Nanobody swaps against a family 16 glycosyl hydrolase

The target, a family 16 glycosyl hydrolase from Micrococcaceae: MRTSDRDPKYHPVLILWPNNNTSPNCAEIDYAEGTSDTSKIKFFLHYACSGSNFQTQRAQTIDTTQWHNYAVQWTPSGITGYIDGVPWFTDTDPAHQPTAGMHQTIQLDWFPDGTATKPSQMQVDWVRVYA

The starting nanobody: QVQLVESGGGLVQPGGSLRLSCAASGIIFSISYVGWYRQAPGKQRELVARSDKGGGTEYADSVKGRFTISRDNDKSTVYLQMNSLKPEDTAVYYCNIIYREPSNGLRRESWGQGTQVTVSS

The predicted pose of the binder on its target:
């Protein structure tokens, strides 16, 4: 994946989303998510519908205008996030692991504030899924 | 189904305070981006404050230091504490939620019906 020199109001995201994401089965794996800080990429793991302990996250400084390989491994032993084959996120807590089948989405989410938004792009060259 | 119930608007004197509330249902509130917009007659709707899922907050420059956004994920409710109100704060205030559709994870957006805030004179 890469982006243009995006507007901070456009957030690119690569998501694993449960096929049924309702209480009490709240889960989400955002294995690459851009925010208003365009110098960083984040990983979010959501595992609860409520309370103060509902997610874990990491941020990493990266130039998202360059091609990078973003990947996630989801196994019975836990979740590991990768950028260009290098691990940067790990969660092995059994209580945090998604329990339902998941599907991927590729999104460029818009967060308007009433000001003009610069044209922005997200490009994905390929996606591979291994069972 | 997504439902947003706003409350706390009204008439107040300059320098006064109001607290807006917006209760949400039908979404995963904890991972949603929740906030407040306002629109005065003849003007564009503008962002007042937003609370993101990562713990960040964002404010319009005109309200920084006077307004505070907060959220209670257990009650699925976002609040706007408005202090030192000025006549220029007079507007309809809208609760806004940017969320992921529970069935497919795609971006959705919902708006409250709006609540009038009037700062007299």
């Amino acid at each position: 994946m890469r982006t243009s020199d995006r507007d901070p109001k456009y957030h690119p995201v690569l998501i694993l989303w449960p096929n049924n994401n309702t209480s009490p089965n709240c889960a989400e794996i955002d294995y690459a998510e851009g925010t208003s800080d365009t110098s960083k990429i984040k990983f979010f793991l959501h595992y609860a519908c409520s309370g103060s302990n509902f997610q874990t996250q990491r941020a990493q400084t990266i130039d998202t205008t360059q091609w990078h390989n973003y990947a996630v491994q989801w196994t019975p032993s836990g979740i590991t996030g990768y950028i260009d084959g290098v691990p940067w996120f790990t969660d092995t807590d059994p209580a945090h692991q998604p329990t339902a089948g998941m599907h991927q989405t590729i999104q460029l989410d818009w967060f308007p504030d009433g000001t003009a938004t610069k044209p922005s792009q997200m490009q994905v060259d390929w996606v591979r899924v291994y069972a | 189904q997504v439902q947003l119930v706003e409350s706390g608007g009204g008439l107040v004197q300059p320098g006064g305070s109001l607290r807006l509330s917006c209760a949400a249902s039908g979404i995963i509130f904890s991972i949603s981006y929740v906030g407040w917009y306002r629109q005065a007659p003849g003007k564009q709707r503008e962002l007042v404050a937003r609370s993101d899922k990562g713990g960040g907050t964002e404010y319009a420059d005109s309200v920084k230091g006077r307004f505070t956004i907060s959220r209670d994920n257990d009650k699925s409710t976002v609040y706007l504490q408005m202090n030192s109100l000025k006549p220029e704060d007079t507007a309809v205030y809208y609760c806004n939620i940017i969320y992921r559709e529970p069935s497919n994870g795609l971006r959705r957006e919902s708006w409250g019906q709006g609540t009038q805030v009037t700062v007299s004179s």

The site lay across strands bearing acidic target residues (Glu28, Asp30, Glu33, Asp109) among aromatic ones (Trp17, Phe44, His46). Target loops added Cys49, Phe54 and Phe111. Numbering is sequential along each chain, not by an antibody scheme, and residues are the nanobody's unless marked as the target's. Every structure, gain, loss and tie here was computed, not measured.

1. K53R raised predicted affinity and became the working design. In CDR2, Lys53 had formed salt bridges with target Asp30 and Glu33. Arginine paired with target Glu28 and Asp30 instead, gave up packing against target His46 and added a hydrogen bond to target Gln55. Its broad guanidinium group may have suited this cluster of acceptors.

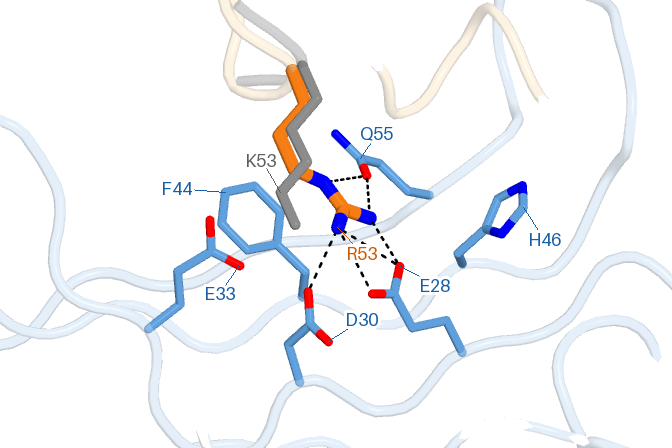
K53R beside target Glu28, Asp30, Glu33 and Gln55, with the old side chain gray, the new one orange and target residues blue. Dashes in these pictures mark polar contacts in a single prediction; a bond that most other predictions lack is treated as absent in the text.

2. I28P was predicted to weaken binding. This CDR1 residue left target Trp17 and Asn21 for target Cys49, and Ser30 gained hydrogen bonds to that loop. Those gains apparently did not cover the losses, which included Ile31 against target Trp17 and Arg53 against target Phe44.

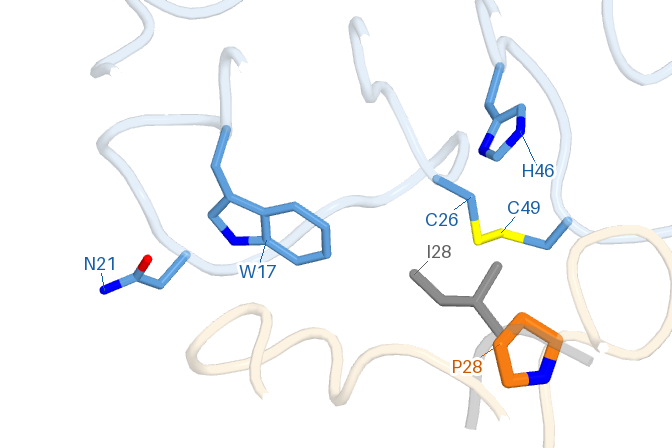
I28P with target Trp17, Asn21 and Cys49.

3. S30D+S103D+G105P+L106Q gave a far poorer predicted binder, with no reliable pose. Ser30 had rested against target Phe54, while Gly105 and Leu106 engaged target Gln107. Extra carboxylates near an acidic site, or proline at a hydrogen-bonded backbone position, could have been responsible.

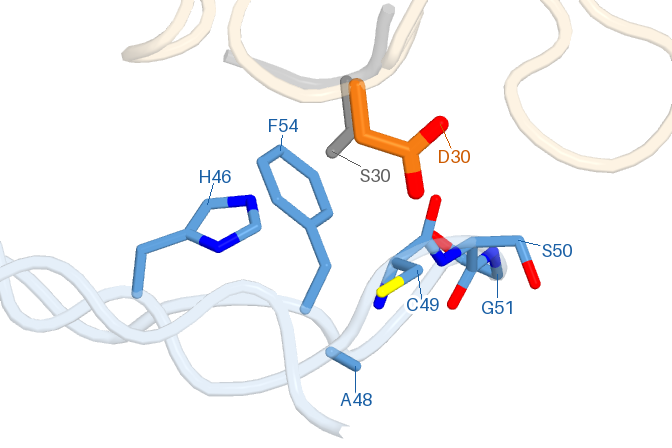
S30D with target Cys49, Ser50, Gly51 and Phe54.

4. With I28P+R53K+P102Q+N104S, computed binding went up, and this mutant became the working design. Pro28 lay against target Cys49, whose backbone hydrogen-bonded to those of Phe29 and Ser30. The restored Lys53 bridged target Asp30 and Glu33 and hydrogen-bonded to target His46, while positions 102 and 104 in CDR3 lost their backbone hydrogen bonds. I28P alone had hurt and arginine had beaten lysine, so the effects seemed to depend on context.

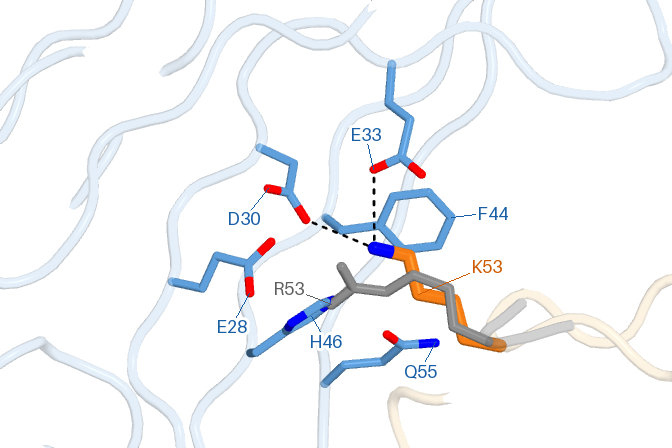
R53K among target Asp30, Glu33, Phe44 and His46.

5. E58D+G105A left predicted affinity about the same and was not kept. Asp58 turned a glancing contact with target Ser36 into a hydrogen bond. Ala105 retained the backbone bond to target Gln107 and added packing against target Trp17, but these small additions brought no net benefit.

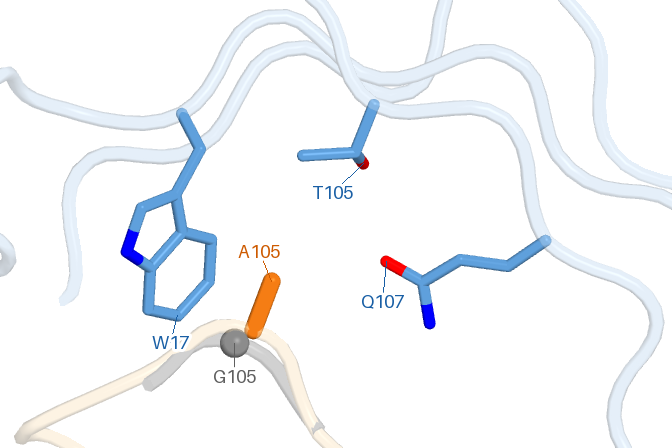
G105A with target Trp17, Thr105 and Gln107.

6. S30T+Y33Q+R50Q+R100Y lowered predicted affinity sharply. Gln33 lost the hydrogen bond to target Glu33, and Gln50 the one to the backbone of target Pro112. Tyr100 hydrogen-bonded to target Asp109 but lacked arginine's salt bridges, while Pro28 and Phe29 let go of target Cys49. The damage was too widespread to assign to one swap.

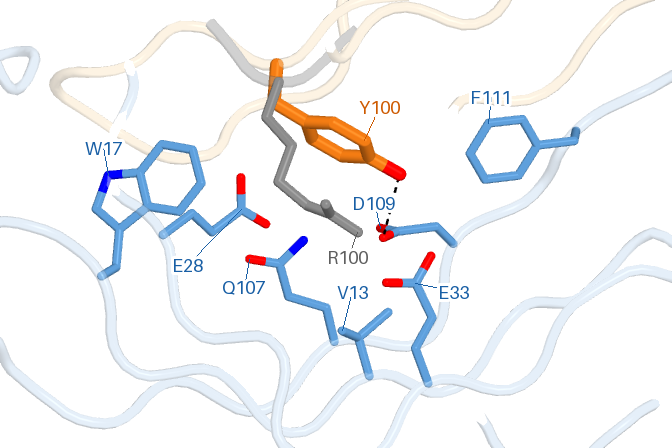
R100Y with target Trp17, Glu28 and Asp109.

7. I31Y+S104Q made little difference to computed binding and was set aside. Tyr31 kept isoleucine's packing partners and hydrogen-bonded to the target backbone at Tyr47, Ala48 and Phe54, while position 104 stayed peripheral. Residues 28 to 30 lost contacts with target Cys49, so one grip may simply have replaced another.

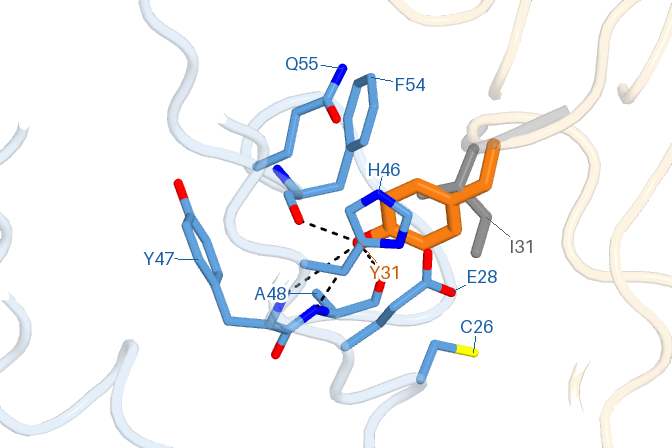
I31Y with target His46, Tyr47, Ala48 and Phe54.

8. F29Y+I31P+G54K+S103M was a poorer predicted binder and adopted a different pose. Tyr29 met target Trp110 rather than target Cys49, Lys54 reached target Trp17 and His103, and Met103 lay against target Ser36. Pro31 made no lasting contact. Losing isoleucine's packing against target Cys26, His46 and Phe54 may have helped unseat the original arrangement.

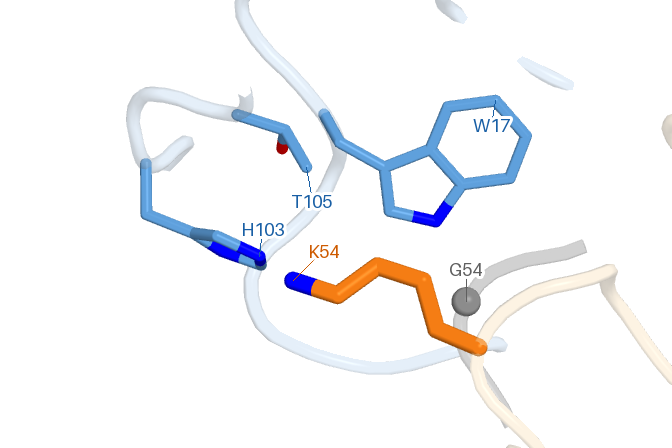
G54K near target Trp17 and His103, with the old binder laid onto the new pose.

9. R100W left computed binding essentially unchanged, and arginine stayed. Arg100 had packed against target Ile15 and Trp17 and formed salt bridges with target Glu28, Asp30 and Asp109. Tryptophan only leaned on target Asp109, although Gly54 gained a backbone bond to target Lys42. The contacts did not readily explain the tie, which suggested that those salt bridges were dispensable.

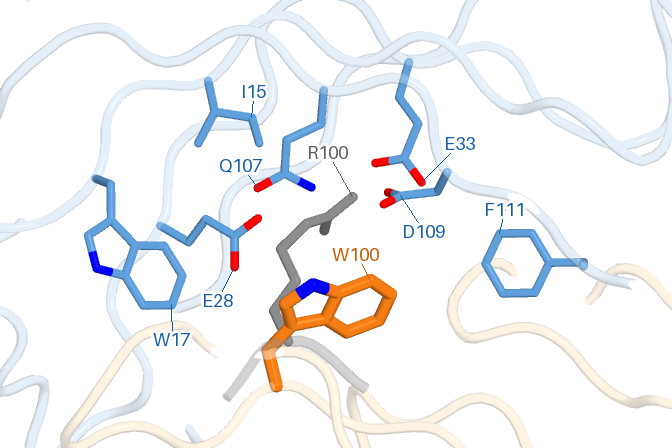
R100W with target Ile15, Trp17, Glu28 and Asp109.

10. I98K was predicted to weaken binding greatly. Ile98, in CDR3, had sat against target Phe111, whereas lysine ended up by target Cys26 and Cys49 in a different pose. Burying a charge beside the phenyl ring was probably too costly for the original orientation to survive.

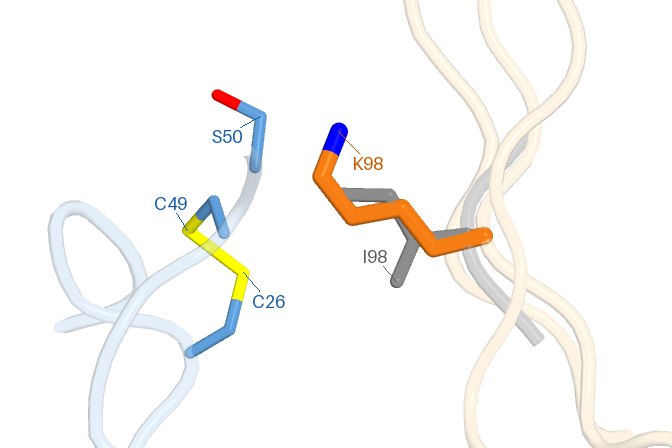
I98K near target Cys26, Cys49 and Ser50, with the old binder laid onto the new pose.

11. G105Q+R107N was predicted to strengthen binding and became the working design. Glycine had offered only a backbone bond to target Gln107. Glutamine packed against target Trp17 and Thr105 and hydrogen-bonded to target Thr105 and Gln107. Asn107 gave up arginine's hold on target Asp109 and Trp110, and Tyr33 and Arg100 also shed contacts. The fit of Gln105's amide to its polar neighbors seemed the likelier benefit, though neither swap was tested alone.

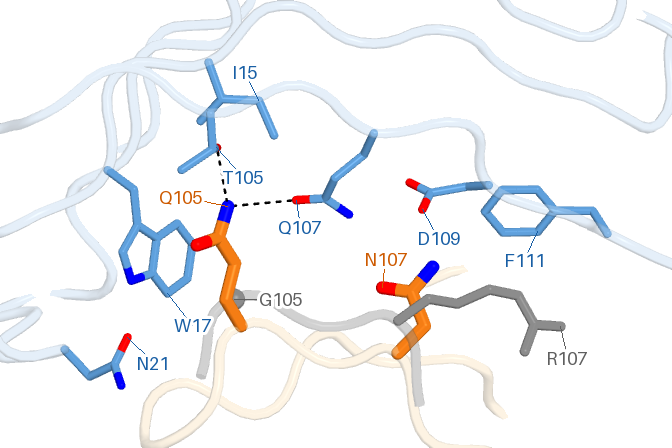
G105Q+R107N with target Trp17, Thr105, Gln107 and Asp109.

12. Computed binding fell steeply with K53S+R100P+S103A+S104G, and no dependable pose emerged. Both Lys53 and Arg100 had reached into the target's acidic cluster. Since R100W had been tolerated, plausible causes were the loss of Lys53, the loss of both charges together, or a proline distorting CDR3.

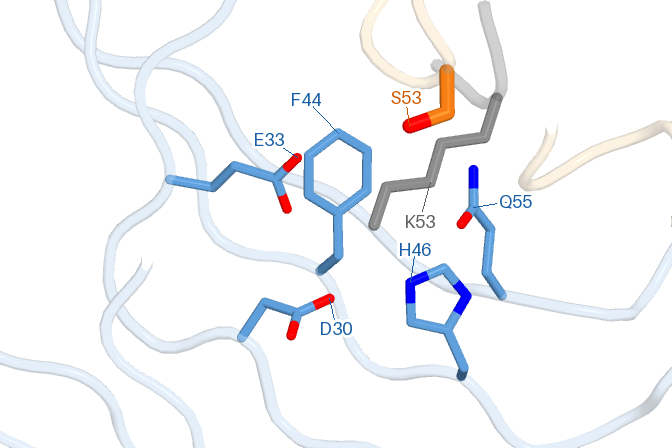
K53S with target Asp30, Glu33, Phe44 and His46.

13. S30M+E101I+Q102F+Q105F had much lower predicted affinity. Met30 still touched the target's Cys49 loop but lost serine's hydrogen bonds, and Phe105 only grazed target Gln107. Phe102 moved from target Cys26 to target Asn21, while Ile101 remained marginal. Hydrophobic bulk apparently could not stand in for the polar contacts.

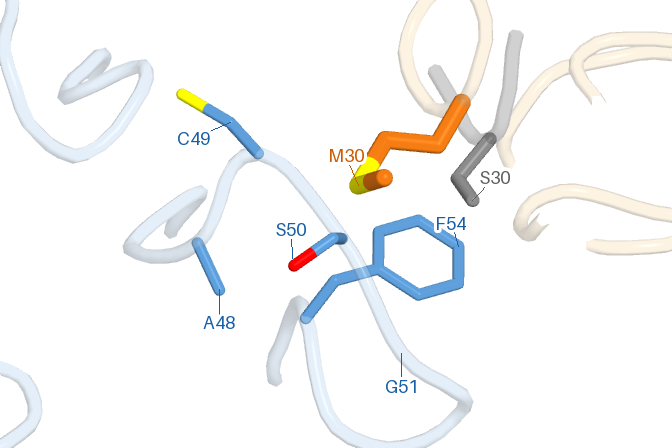
S30M with target Cys49, Ser50, Gly51 and Phe54.

14. K53L+Q105I produced a far poorer predicted binder that could not be placed with confidence. Aliphatic side chains could supply neither Lys53's salt bridges nor Gln105's side-chain hydrogen bonds. That probably left polar target groups unsatisfied, though each swap's share was unresolved.

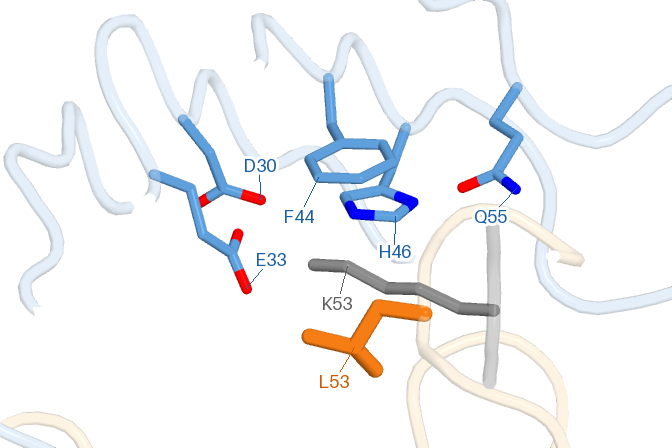
K53L with target Asp30, Glu33, His46 and Gln55.

15. S30T sent computed binding far down. Threonine kept the packing against target Ser50 and Phe54, but its hydrogen bonds went to target Ala48 and Cys49, where serine's had gone to target Cys49 and Gly51. Pro28 and Phe29 lost target Cys49, and framework Asn73 lost its backbone bond to target Gly51. One extra methyl group seemed enough to upset the fit along this loop, and it may also have contributed in mutant 6.

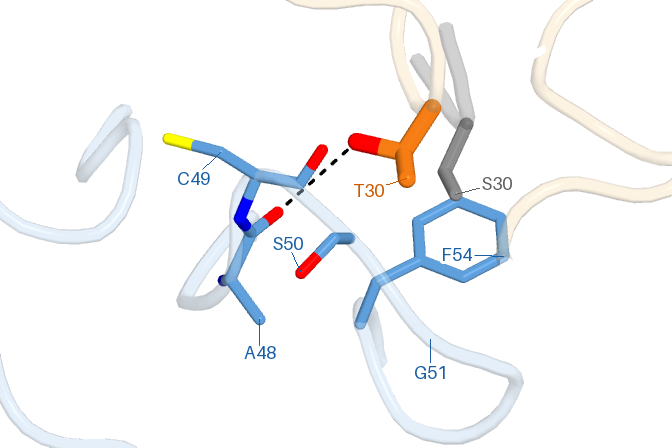
S30T with target Ala48, Cys49, Gly51 and Phe54.

The best design was mutant 11, which differed from the start by I28P+P102Q+N104S+G105Q+R107N. It was a far better predicted binder than the starting nanobody, with a confidently modelled interface.

Its sequence: QVQLVESGGGLVQPGGSLRLSCAASGIPFSISYVGWYRQAPGKQRELVARSDKGGGTEYADSVKGRFTISRDNDKSTVYLQMNSLKPEDTAVYYCNIIYREQSSQLNRESWGQGTQVTVSS

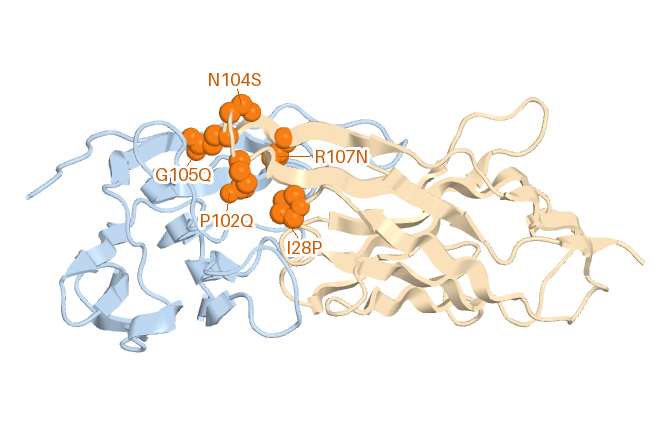
The final complex, with the target pale blue, the binder pale orange and side chains that differ from the start as orange spheres.

Against this target, the predictions favored a CDR1 fitted closely to the target's Cys49 loop, with a small serine at 30, backbone hydrogen bonds from residues 29 and 30, and isoleucine or tyrosine at 31. Pro28 was favored only in combination with other swaps. Position 53 did best with a long, positively charged side chain facing target Asp30 and its acidic neighbors. In CDR3, the preferred arrangement set hydrophobic Ile98 against target Phe111 and Gln105, introduced together with Asn107, against target Trp17, Thr105 and Gln107. Position 100 accepted either arginine or tryptophan.

The predictions argued most directly against threonine at 30 and lysine at 98. They also disfavored combinations that removed the charge at 53, put a large hydrophobic residue at 105, or introduced proline at 31, 100 or 105.